# Side-chain changes in a minibinder against a single-stranded DNA-binding protein

Target, a single-stranded DNA-binding protein from Porphyromonadaceae: MPSPTPPINQVILTGEVTDEPVTRYLAPEYPEVRLRLRTTEILQQRIEGKTHTQSYWHRVVLRGEAGMFVERHVHAGDTISVAGRIEYATQVDRTGQVTHLTEIICQHVQLQHKAEHSTTTKPTSNTQGKTPSTAEVNYSDYAASPDEDPLA

Starting minibinder, 75 residues: GYYDDYEANYIYFYVVAPSGERDYIQIFIDPEDRDLSPEELAAKYRPLFEKAYADFDARFGGVTFEEFIEHFINQ

This is the structural model for those sequences.
Amino acid sequence: MPSPTPPINQVILTGEVTDEPVTRYLAPEYPEVRLRLRTTEILQQRIEGKTHTQSYWHRVVLRGEAGMFVERHVHAGDTISVAGRIEYATQVDRTGQVTHLTEIICQHVQLQHKAEHSTTTKPTSNTQGKTPSTAEVNYSDYAASPDEDPLA
Amino acid sequence: GYYDDYEANYIYFYVVAPSGERDYIQIFIDPEDRDLSPEELAAKYRPLFEKAYADFDARFGGVTFEEFIEHFINQ
């Protein structure tokens, strides 16, 4: 059995979408969607009797079909799984500030759980339940990935 | 290339150093400039390209500023 050692660049995450995904179109029918995904780990820890957790926020970029899926079905509060690769970007803002980003370029996405009342922007219930519709935050500190044809 | 965004607009390109190191560069621009040509964008936003280049050169080297800019203009 031959056993080459191919290089691997693969990330698999399941977590909560913390902010409403932001969509832009690179071309007709080629959306790019950006979102923050939070993973929370339980640190089994050395500190007796206490459970500690640690959360990490990941920048996820989804293009093409994966982007369309997220645009249509995924909202802040939802739990998704993503599989993709790591890429790095250098971002320069309008003031000349340079930031180095780590991004997960999604190749496969799956909705695992919709948050209660994570419906689209329509109000789902009025009232008695006091669940007003909300306008959610859109983050814009993300940068677009290159204009490679669609799917990374 | 160029993207249209509800909250931010930026241009982007890849640069590869002779060592094989590849970086993805994103530069925020004024949304009103989204229709400028790559050459016009490089000229108008040259100070930001210079910031991106200084960062790239410090990390990787091996590329002149003009070569760096050509990665944007020719993509």
């Amino acid at each position: 059995m031959p056993s080459p050692t191919p290089p691997i660049n693969q990330v698999i995450l399941t977590g909560e979408v913390t902010d409403e995904p932001v969509t832009r179109y690179l071309a007709p029918e080629y959306p790019e969607v950006r979102l923050r995904l939070r993973t929370t780990e339980i640190l089994q820890q050395r500190i007796e009797g206490k459970t500690h957790t640690q959360s990490y926020w990941h920048r996820v970029v989804l293009r093409g079909e994966a982007g369309m899926f997220v645009e249509r079905h995924v909202h802040a509060g939802d739990t998704i799984s993503v599989a993709g690769r790591i890429e790095y970007a250098t971002q320069v803002d309008r003031t000349g500030q340079v930031t180095h980003l780590t991004e997960i370029i999604c190749q496969h996405v799956q909705l695992q759980h919709k948050a209660e009342h994570s419906t689209t922007t329509k109000p789902t219930s009025n009232t008695q339940g006091k669940t007003p519709s909300t306008a959610e935050v859109n983050y814009s500190d993300y940068a677009a990935s290159p204009d490679e044809d669609p799917l990374a | 290339g160029y993207y249209d965004d509800y909250e931010a607009n930026y241009i982007y390109f890849y640069v590869v150093a002779p060592s094989g190191e590849r970086d993805y560069i994103q530069i925020f621009i004024d949304p009103e400039d989204r229709d400028l040509s790559p050459e016009e964008l490089a000229a108008k936003y040259r100070p930001l390209f210079e910031k991106a280049y200084a960062d790239f050169d410090a990390r990787f080297g091996g590329v002149t500023f003009e070569e760096f800019i050509e990665h944007f203009i020719n993509q």

The site centred on the target strand running through Ala89, Thr90, Gln91 and Val92, which paired backbone to backbone with the binder's second strand. The binder's first helix lay against target Val92, Arg94, Val98 and His100, while its N-terminal loop and first strand reached target Arg24.

All structures and binding effects were computational predictions, with no experimental measurements. Each design was built from and compared with the best one so far, called the parent.

## Lysine 51 to arginine, aspartate 55 to leucine

Predicted affinity following these two helix changes was far lower. Arg51 reached the backbone of target Gly96 and packed on Val98, both of which lysine had only grazed. Leu55, however, gave up the aspartate's packing and hydrogen bond with target His100, and binder Arg59 lost its bond to target Thr90. Losing these polar contacts may have outweighed the gain.

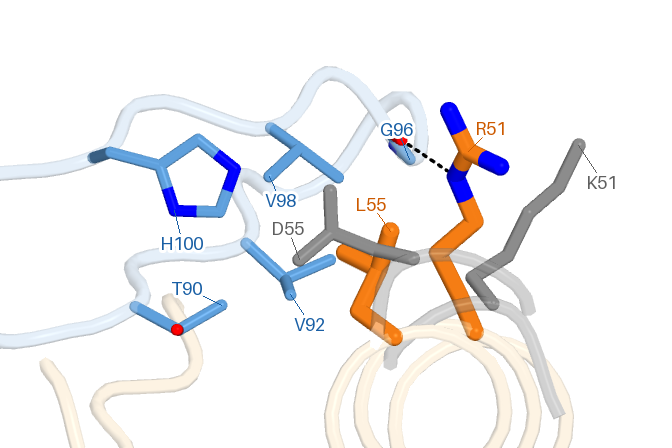
Lysine 51 to arginine and aspartate 55 to leucine near target Gly96, Val98 and His100, with old side chains gray, new ones orange and target residues blue. In every panel, a dashed line is a polar contact in that particular model; some don't hold up in repeat predictions, and the text doesn't count them.

## Leucine 48 to tryptophan, aspartate 55 to leucine

With Trp48 and Leu55 in its helix, the binder was predicted to underperform the parent. Trp48 kept target Val92 but traded Arg94 for Gly96. Leu55 again lost target His100, and binder Arg59 left both Thr90 and His100 of the target. The repetition suggested that aspartate helped seat the helix.

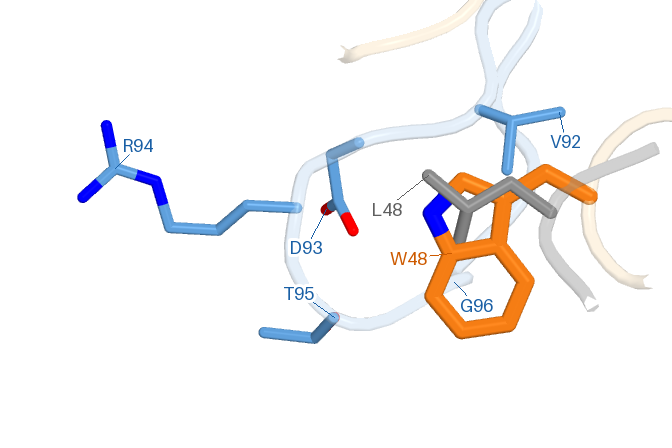
Leucine 48 to tryptophan near target Val92, Arg94 and Gly96.

## Aspartate 5 to tryptophan, leucine 48 to arginine

These changes stabilized the modelled complex, and both were carried forward. In the loop, Asp5 had packed on target Arg24; in a shifted pose, Trp5 spread across target Arg34, Leu35, Arg59 and Leu101 and hydrogen-bonded to Glu103. A broad aromatic ring suits such a mixture of arginine and aliphatic side chains. Arg48 retained target Val92 and bonded to the Arg94 backbone. Either change could have driven the gain.

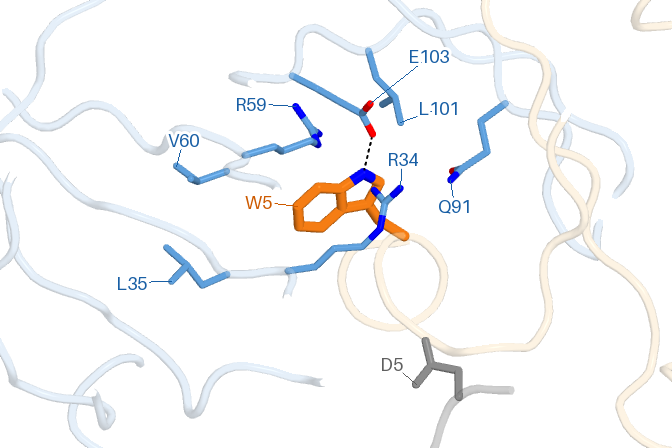
Aspartate 5 to tryptophan near target Arg34, Leu35, Arg59 and Glu103, with the earlier binder overlaid on the new pose.

## Tyrosine 2 to histidine, arginine 59 to glutamate

Against the parent, this pair was predicted to bind far more weakly, and no reliable pose emerged. Binder Tyr2, in the loop, had made no lasting contact, whereas binder Arg59 had bonded to target Thr90 and packed on His100. The charge reversal in the helix was therefore the likelier cause.

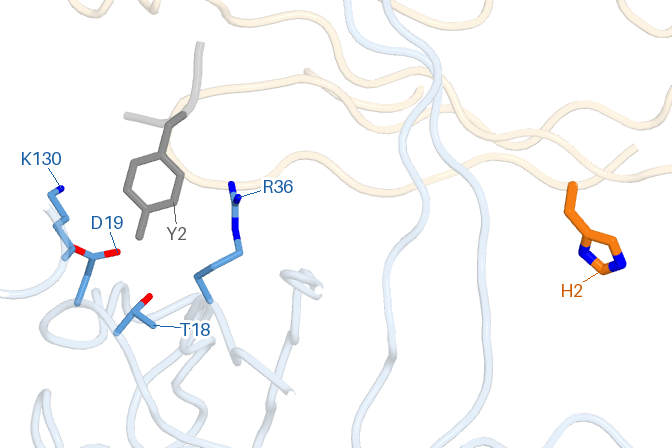
Tyrosine 2 to histidine near target Asp19 and Arg36, overlaid on the parent's pose.

## Tyrosine 24 to glutamate, isoleucine 27 to leucine

Computed affinity after these second-strand changes was essentially unchanged, and the parent was retained. Glu24 kept the tyrosine's contacts with target Ala89 and Thr90. It formed a salt bridge with target Arg34 but also approached Glu103, so attraction and repulsion may have cancelled. Leu27 packed on target Val92 as isoleucine had.

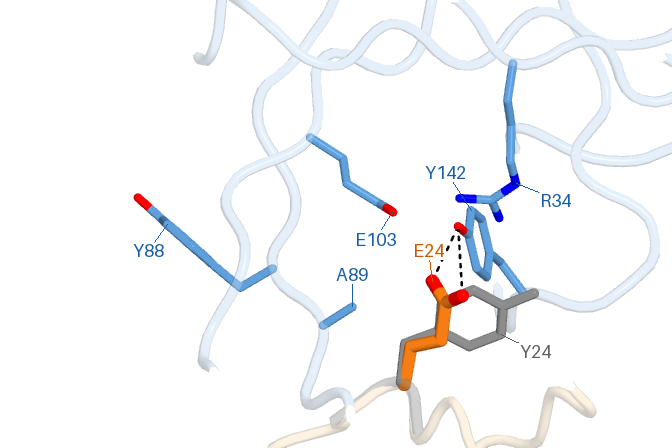
Tyrosine 24 to glutamate near target Arg34, Ala89 and Glu103, with the earlier binder overlaid on the new pose.

## Tyrosine 3 to phenylalanine, aspartate 23 to leucine

Carrying Phe3 and Leu23, the binder fell below the parent in predicted binding. Neither ring at loop position 3 held a steady contact. On the second strand, Leu23 lost the aspartate's hydrogen bond to target Thr90 and only brushed Tyr88, perhaps leaving a hydrophobic side chain with little to pack against.

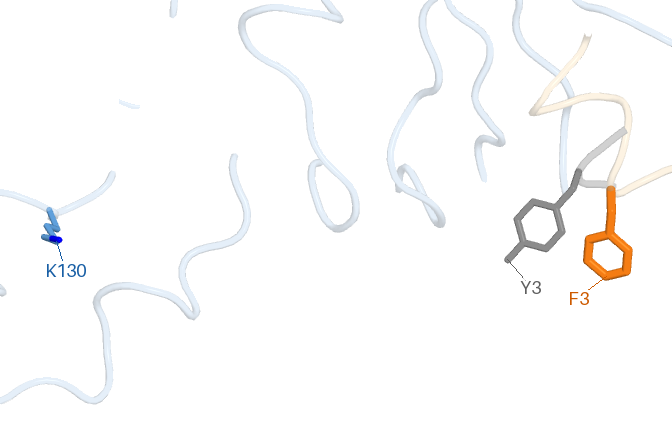
Tyrosine 3 to phenylalanine near target Lys130.

## Tyrosine 3 to aspartate, phenylalanine 28 to tyrosine

The predicted outcome was a more stable complex, and this design became the parent. Where Tyr3 had been idle, Asp3 formed salt bridges with target Arg36 and Arg59. On the second strand, Tyr28 preserved the backbone pairing with target Val92 and the packing on Asp93 and Arg94. Charge complementarity was a plausible explanation, although neither change was tested alone.

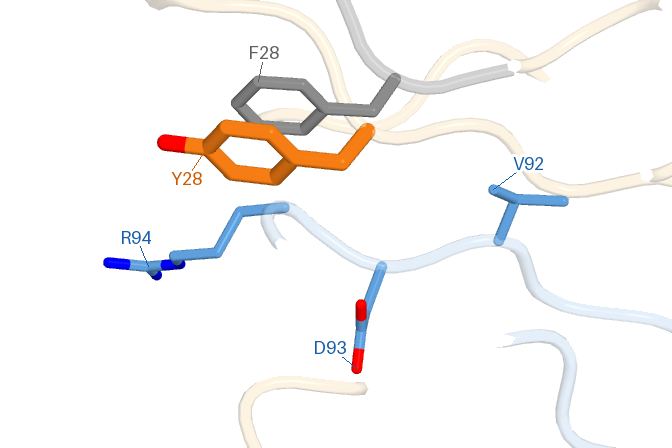
Phenylalanine 28 to tyrosine beside target Val92, Asp93 and Arg94.

## Tyrosine 24 to arginine, glutamine 26 to glycine

Relative to the parent, modelled binding with this pair was weaker. Binder Arg24 made a salt bridge with target Glu103 but sat close to the like charges of target Arg34 and Arg63. Gly26 maintained the strand pairing while shedding the glutamine's packing on target Ala89 and Gln91 and its bond to Glu103. Either could have been costly.

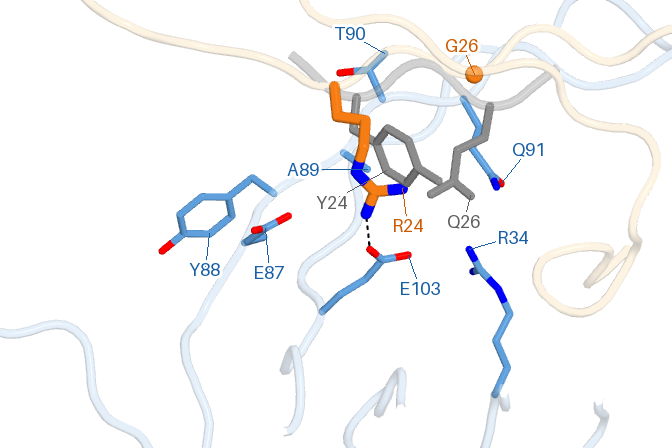
Tyrosine 24 to arginine and glutamine 26 to glycine near target Arg34, Ala89, Gln91 and Glu103.

## Valine 16 to phenylalanine, tyrosine 24 to arginine

Affinity following these changes was predicted to be lower. Position 16, on the first strand, made no steady target contact with either side chain. Binder Arg24 paired with target Glu87 and Glu103 yet remained near Arg63, and binder Trp5 lost some packing. Salt bridges apparently did not guarantee a gain amid such mixed charges.

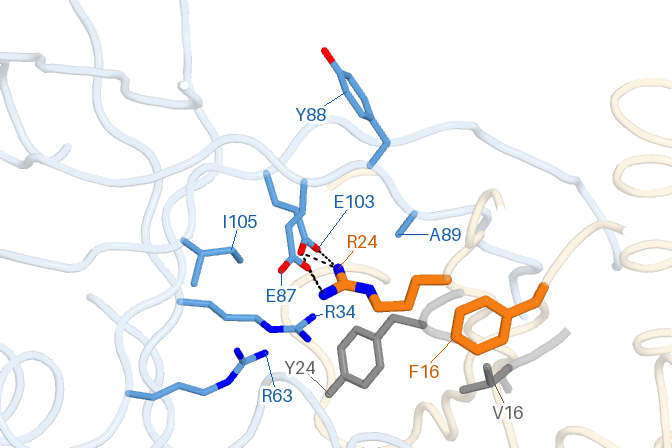
Valine 16 to phenylalanine and tyrosine 24 to arginine, shown with target Arg63, Glu87 and Glu103.

## Tyrosine 28 to leucine, arginine 59 to tyrosine

With Leu28 and Tyr59, the binder did far worse than the parent in the predictions and could not be placed with confidence. The changes removed the ring lying on target Asp93 and Arg94 and the arginine bonded to target Thr90. Both replacements of binder Arg59 had now coincided with an uncertain pose, suggesting an anchoring role.

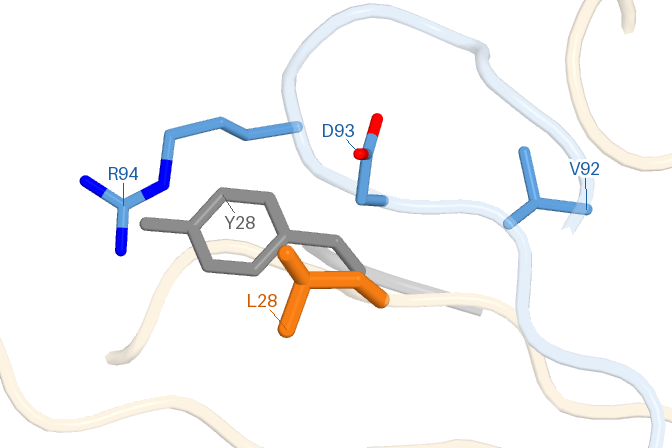
Tyrosine 28 to leucine near target Val92, Asp93 and Arg94, overlaid on the parent's pose.

## Tyrosine 6 to glutamate, tyrosine 28 to aspartate

These changes greatly destabilized the predicted complex. In the loop, Tyr6 had packed on target Asp19, Val22, Arg34 and Arg36; Glu6 held none of them, and binder Asp3 lost its salt bridges. Asp28 kept the tyrosine's contacts but replaced a broad ring with a small acid beside target Asp93, possibly an unfavorable match.

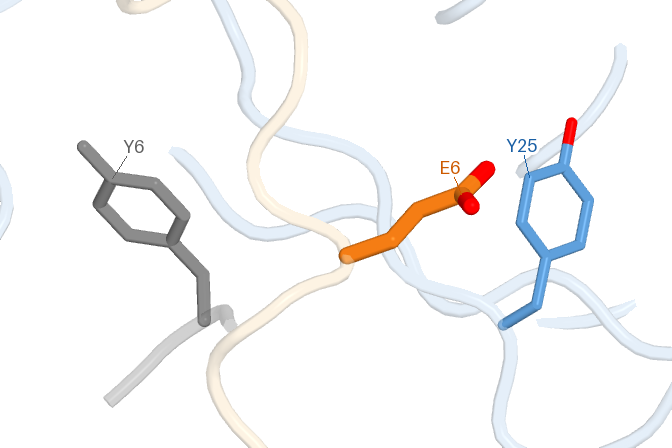
Tyrosine 6 to glutamate near target Tyr25, with the earlier binder overlaid on the new pose.

## Arginine 22 to proline, alanine 52 to leucine

Compared with the parent, predicted binding was far weaker. Binder Arg22 had only skimmed target Glu87, and Pro22 made no lasting contact. Leu52, in the helix, packed on target Val92, which alanine had scarcely reached. These contacts did not explain the drop; proline may have distorted the second strand, or leucine crowded the interface.

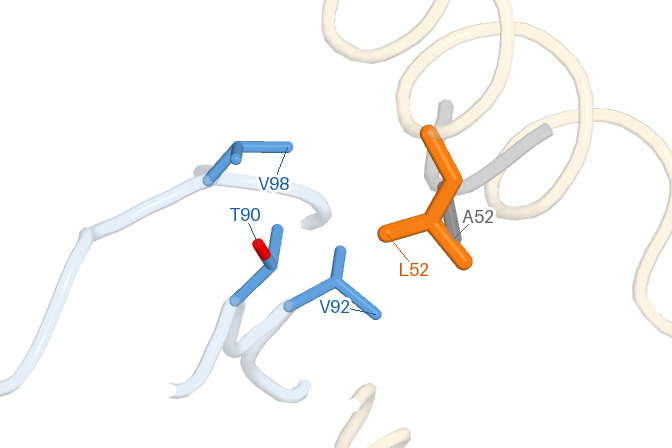
Alanine 52 to leucine near target Thr90, Val92 and Val98.

## Tyrosine 24 to lysine, aspartate 55 to valine

Modelled affinity after this pair of changes was lower. Lys24 formed salt bridges with target Glu87 and Glu103 but lay near Arg34 and Arg63. Val55 kept target Val98 and lost His100. Both features, a positive charge at 24 and a hydrophobic residue at 55, had accompanied earlier losses.

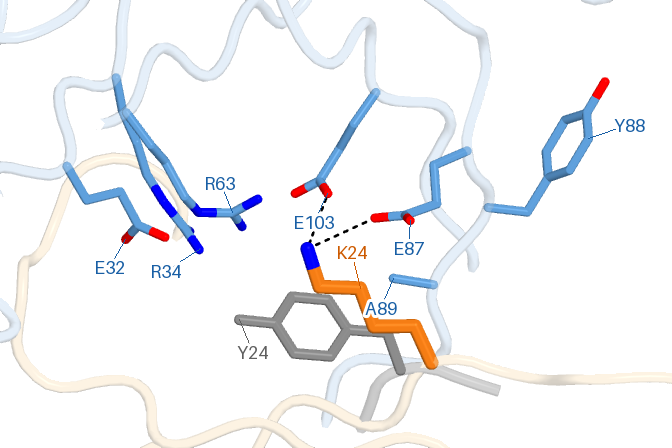
Tyrosine 24 to lysine among target Arg34, Arg63, Glu87 and Glu103.

## Arginine 22 to tyrosine, glutamine 26 to phenylalanine

With Tyr22 and Phe26 on its second strand, the binder was expected to trail the parent. Tyr22 packed on and bonded to target Glu87. Phe26 added packing on target Arg34 but lost the glutamine's bond to Glu103. Binder Trp5 also lost contacts, so the bulky new ring may have displaced it.

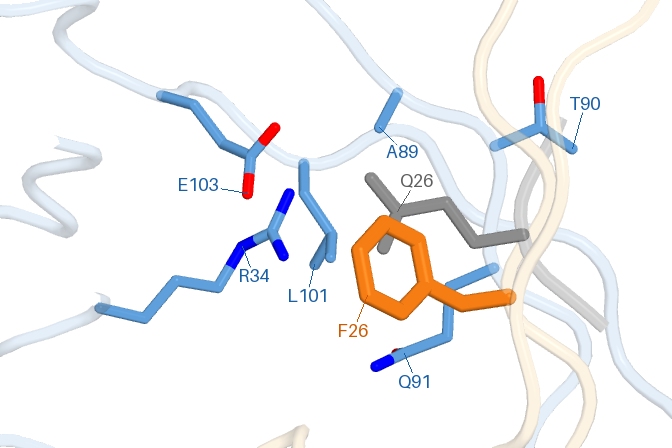
Glutamine 26 to phenylalanine near target Arg34, Ala89, Gln91 and Glu103.

## Aspartate 23 to glycine, lysine 51 to asparagine

These changes left the computed stability of the complex about the same, and the parent stood. Asn51 bonded to the backbone of target Gly96, as lysine did in the parent. Gly23 gave up the hydrogen bond to target Thr90, suggesting that this bond was dispensable and did not alone explain the Leu23 result.

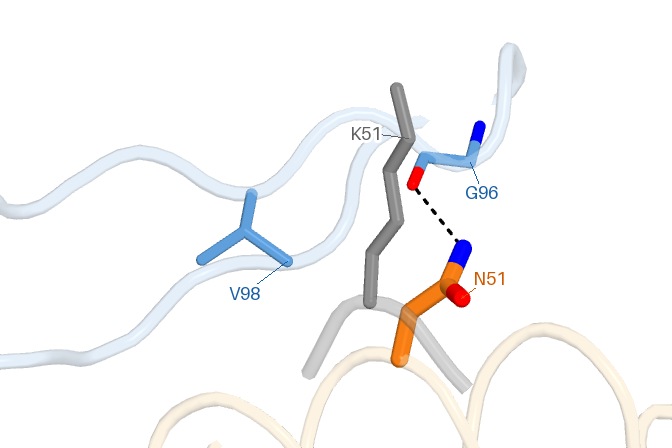
Lysine 51 to asparagine near target Gly96 and Val98.

## Tyrosine 6 to aspartate, glutamine 26 to glycine

Set against the parent, this pair gave stronger predicted binding, and both changes were kept. Asp6 had no steady contact, and Gly26 retained only its backbone bonds to target Thr90 and Val92. The pose shifted: binder Asp3 lost its salt bridges, but Trp5 took over target Asp19, Val22 and Arg36, formerly covered by Tyr6. Smaller side chains may have let the loop settle differently. The earlier losses involving Gly26 or Glu6 may thus have owed more to their partner changes.

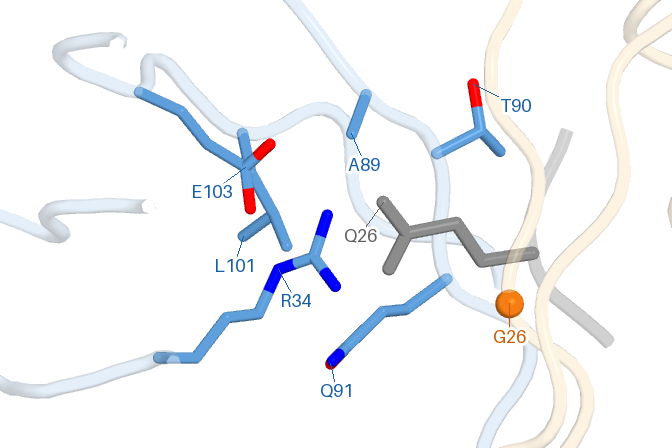
Glutamine 26 to glycine near target Ala89, Thr90, Gln91 and Glu103.

## The resulting binder

The last design was the best overall, with a confidently modelled interface and far better predicted binding than the start. It carried Asp3, Trp5, Asp6, Gly26, Tyr28 and Arg48.

Final sequence: GYDDWDEANYIYFYVVAPSGERDYIGIYIDPEDRDLSPEELAAKYRPRFEKAYADFDARFGGVTFEEFIEHFINQ

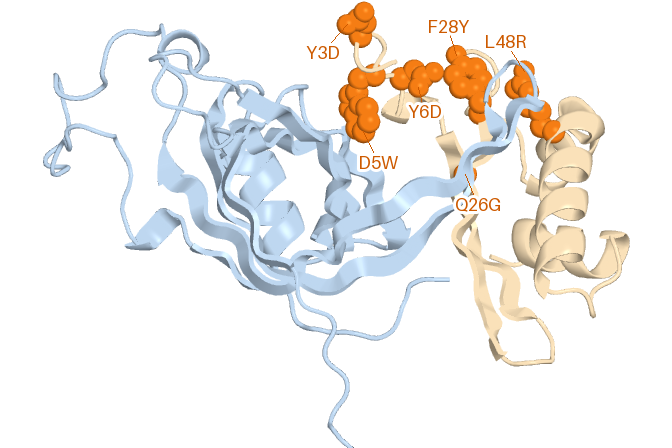
The final complex, with the target pale blue, the binder pale orange and side chains differing from the start as orange spheres.

## What the target wants from a binder

The predictions favored a strand paired with target Thr90 and Val92 through the backbone of binder positions 24, 26 and 28. Tyrosine suited 24 and 28, with a hydrophobic residue at 27 against target Val92. Glycine served at 26 when combined with Asp6.

In the helix, they favored binder Asp55 against target His100, binder Arg59 bonded to target Thr90, and binder Arg48 reaching the target Arg94 backbone. In the loop, they favored a large aromatic at 5 across target Val22, Arg34 and Arg36, with acidic neighbors. Binder Glu7 formed salt bridges with target Arg34 and Arg59, and binder Tyr10 and Tyr12 packed on target Gln91, though these three were never varied.

Because changes came in pairs, individual assignments remained inferences. The predictions argued against replacing binder Arg59, a hydrophobic residue at 55, a positive charge at 24, a non-aromatic residue at 28 and, more tentatively, phenylalanine at 26 or proline in the pairing strand.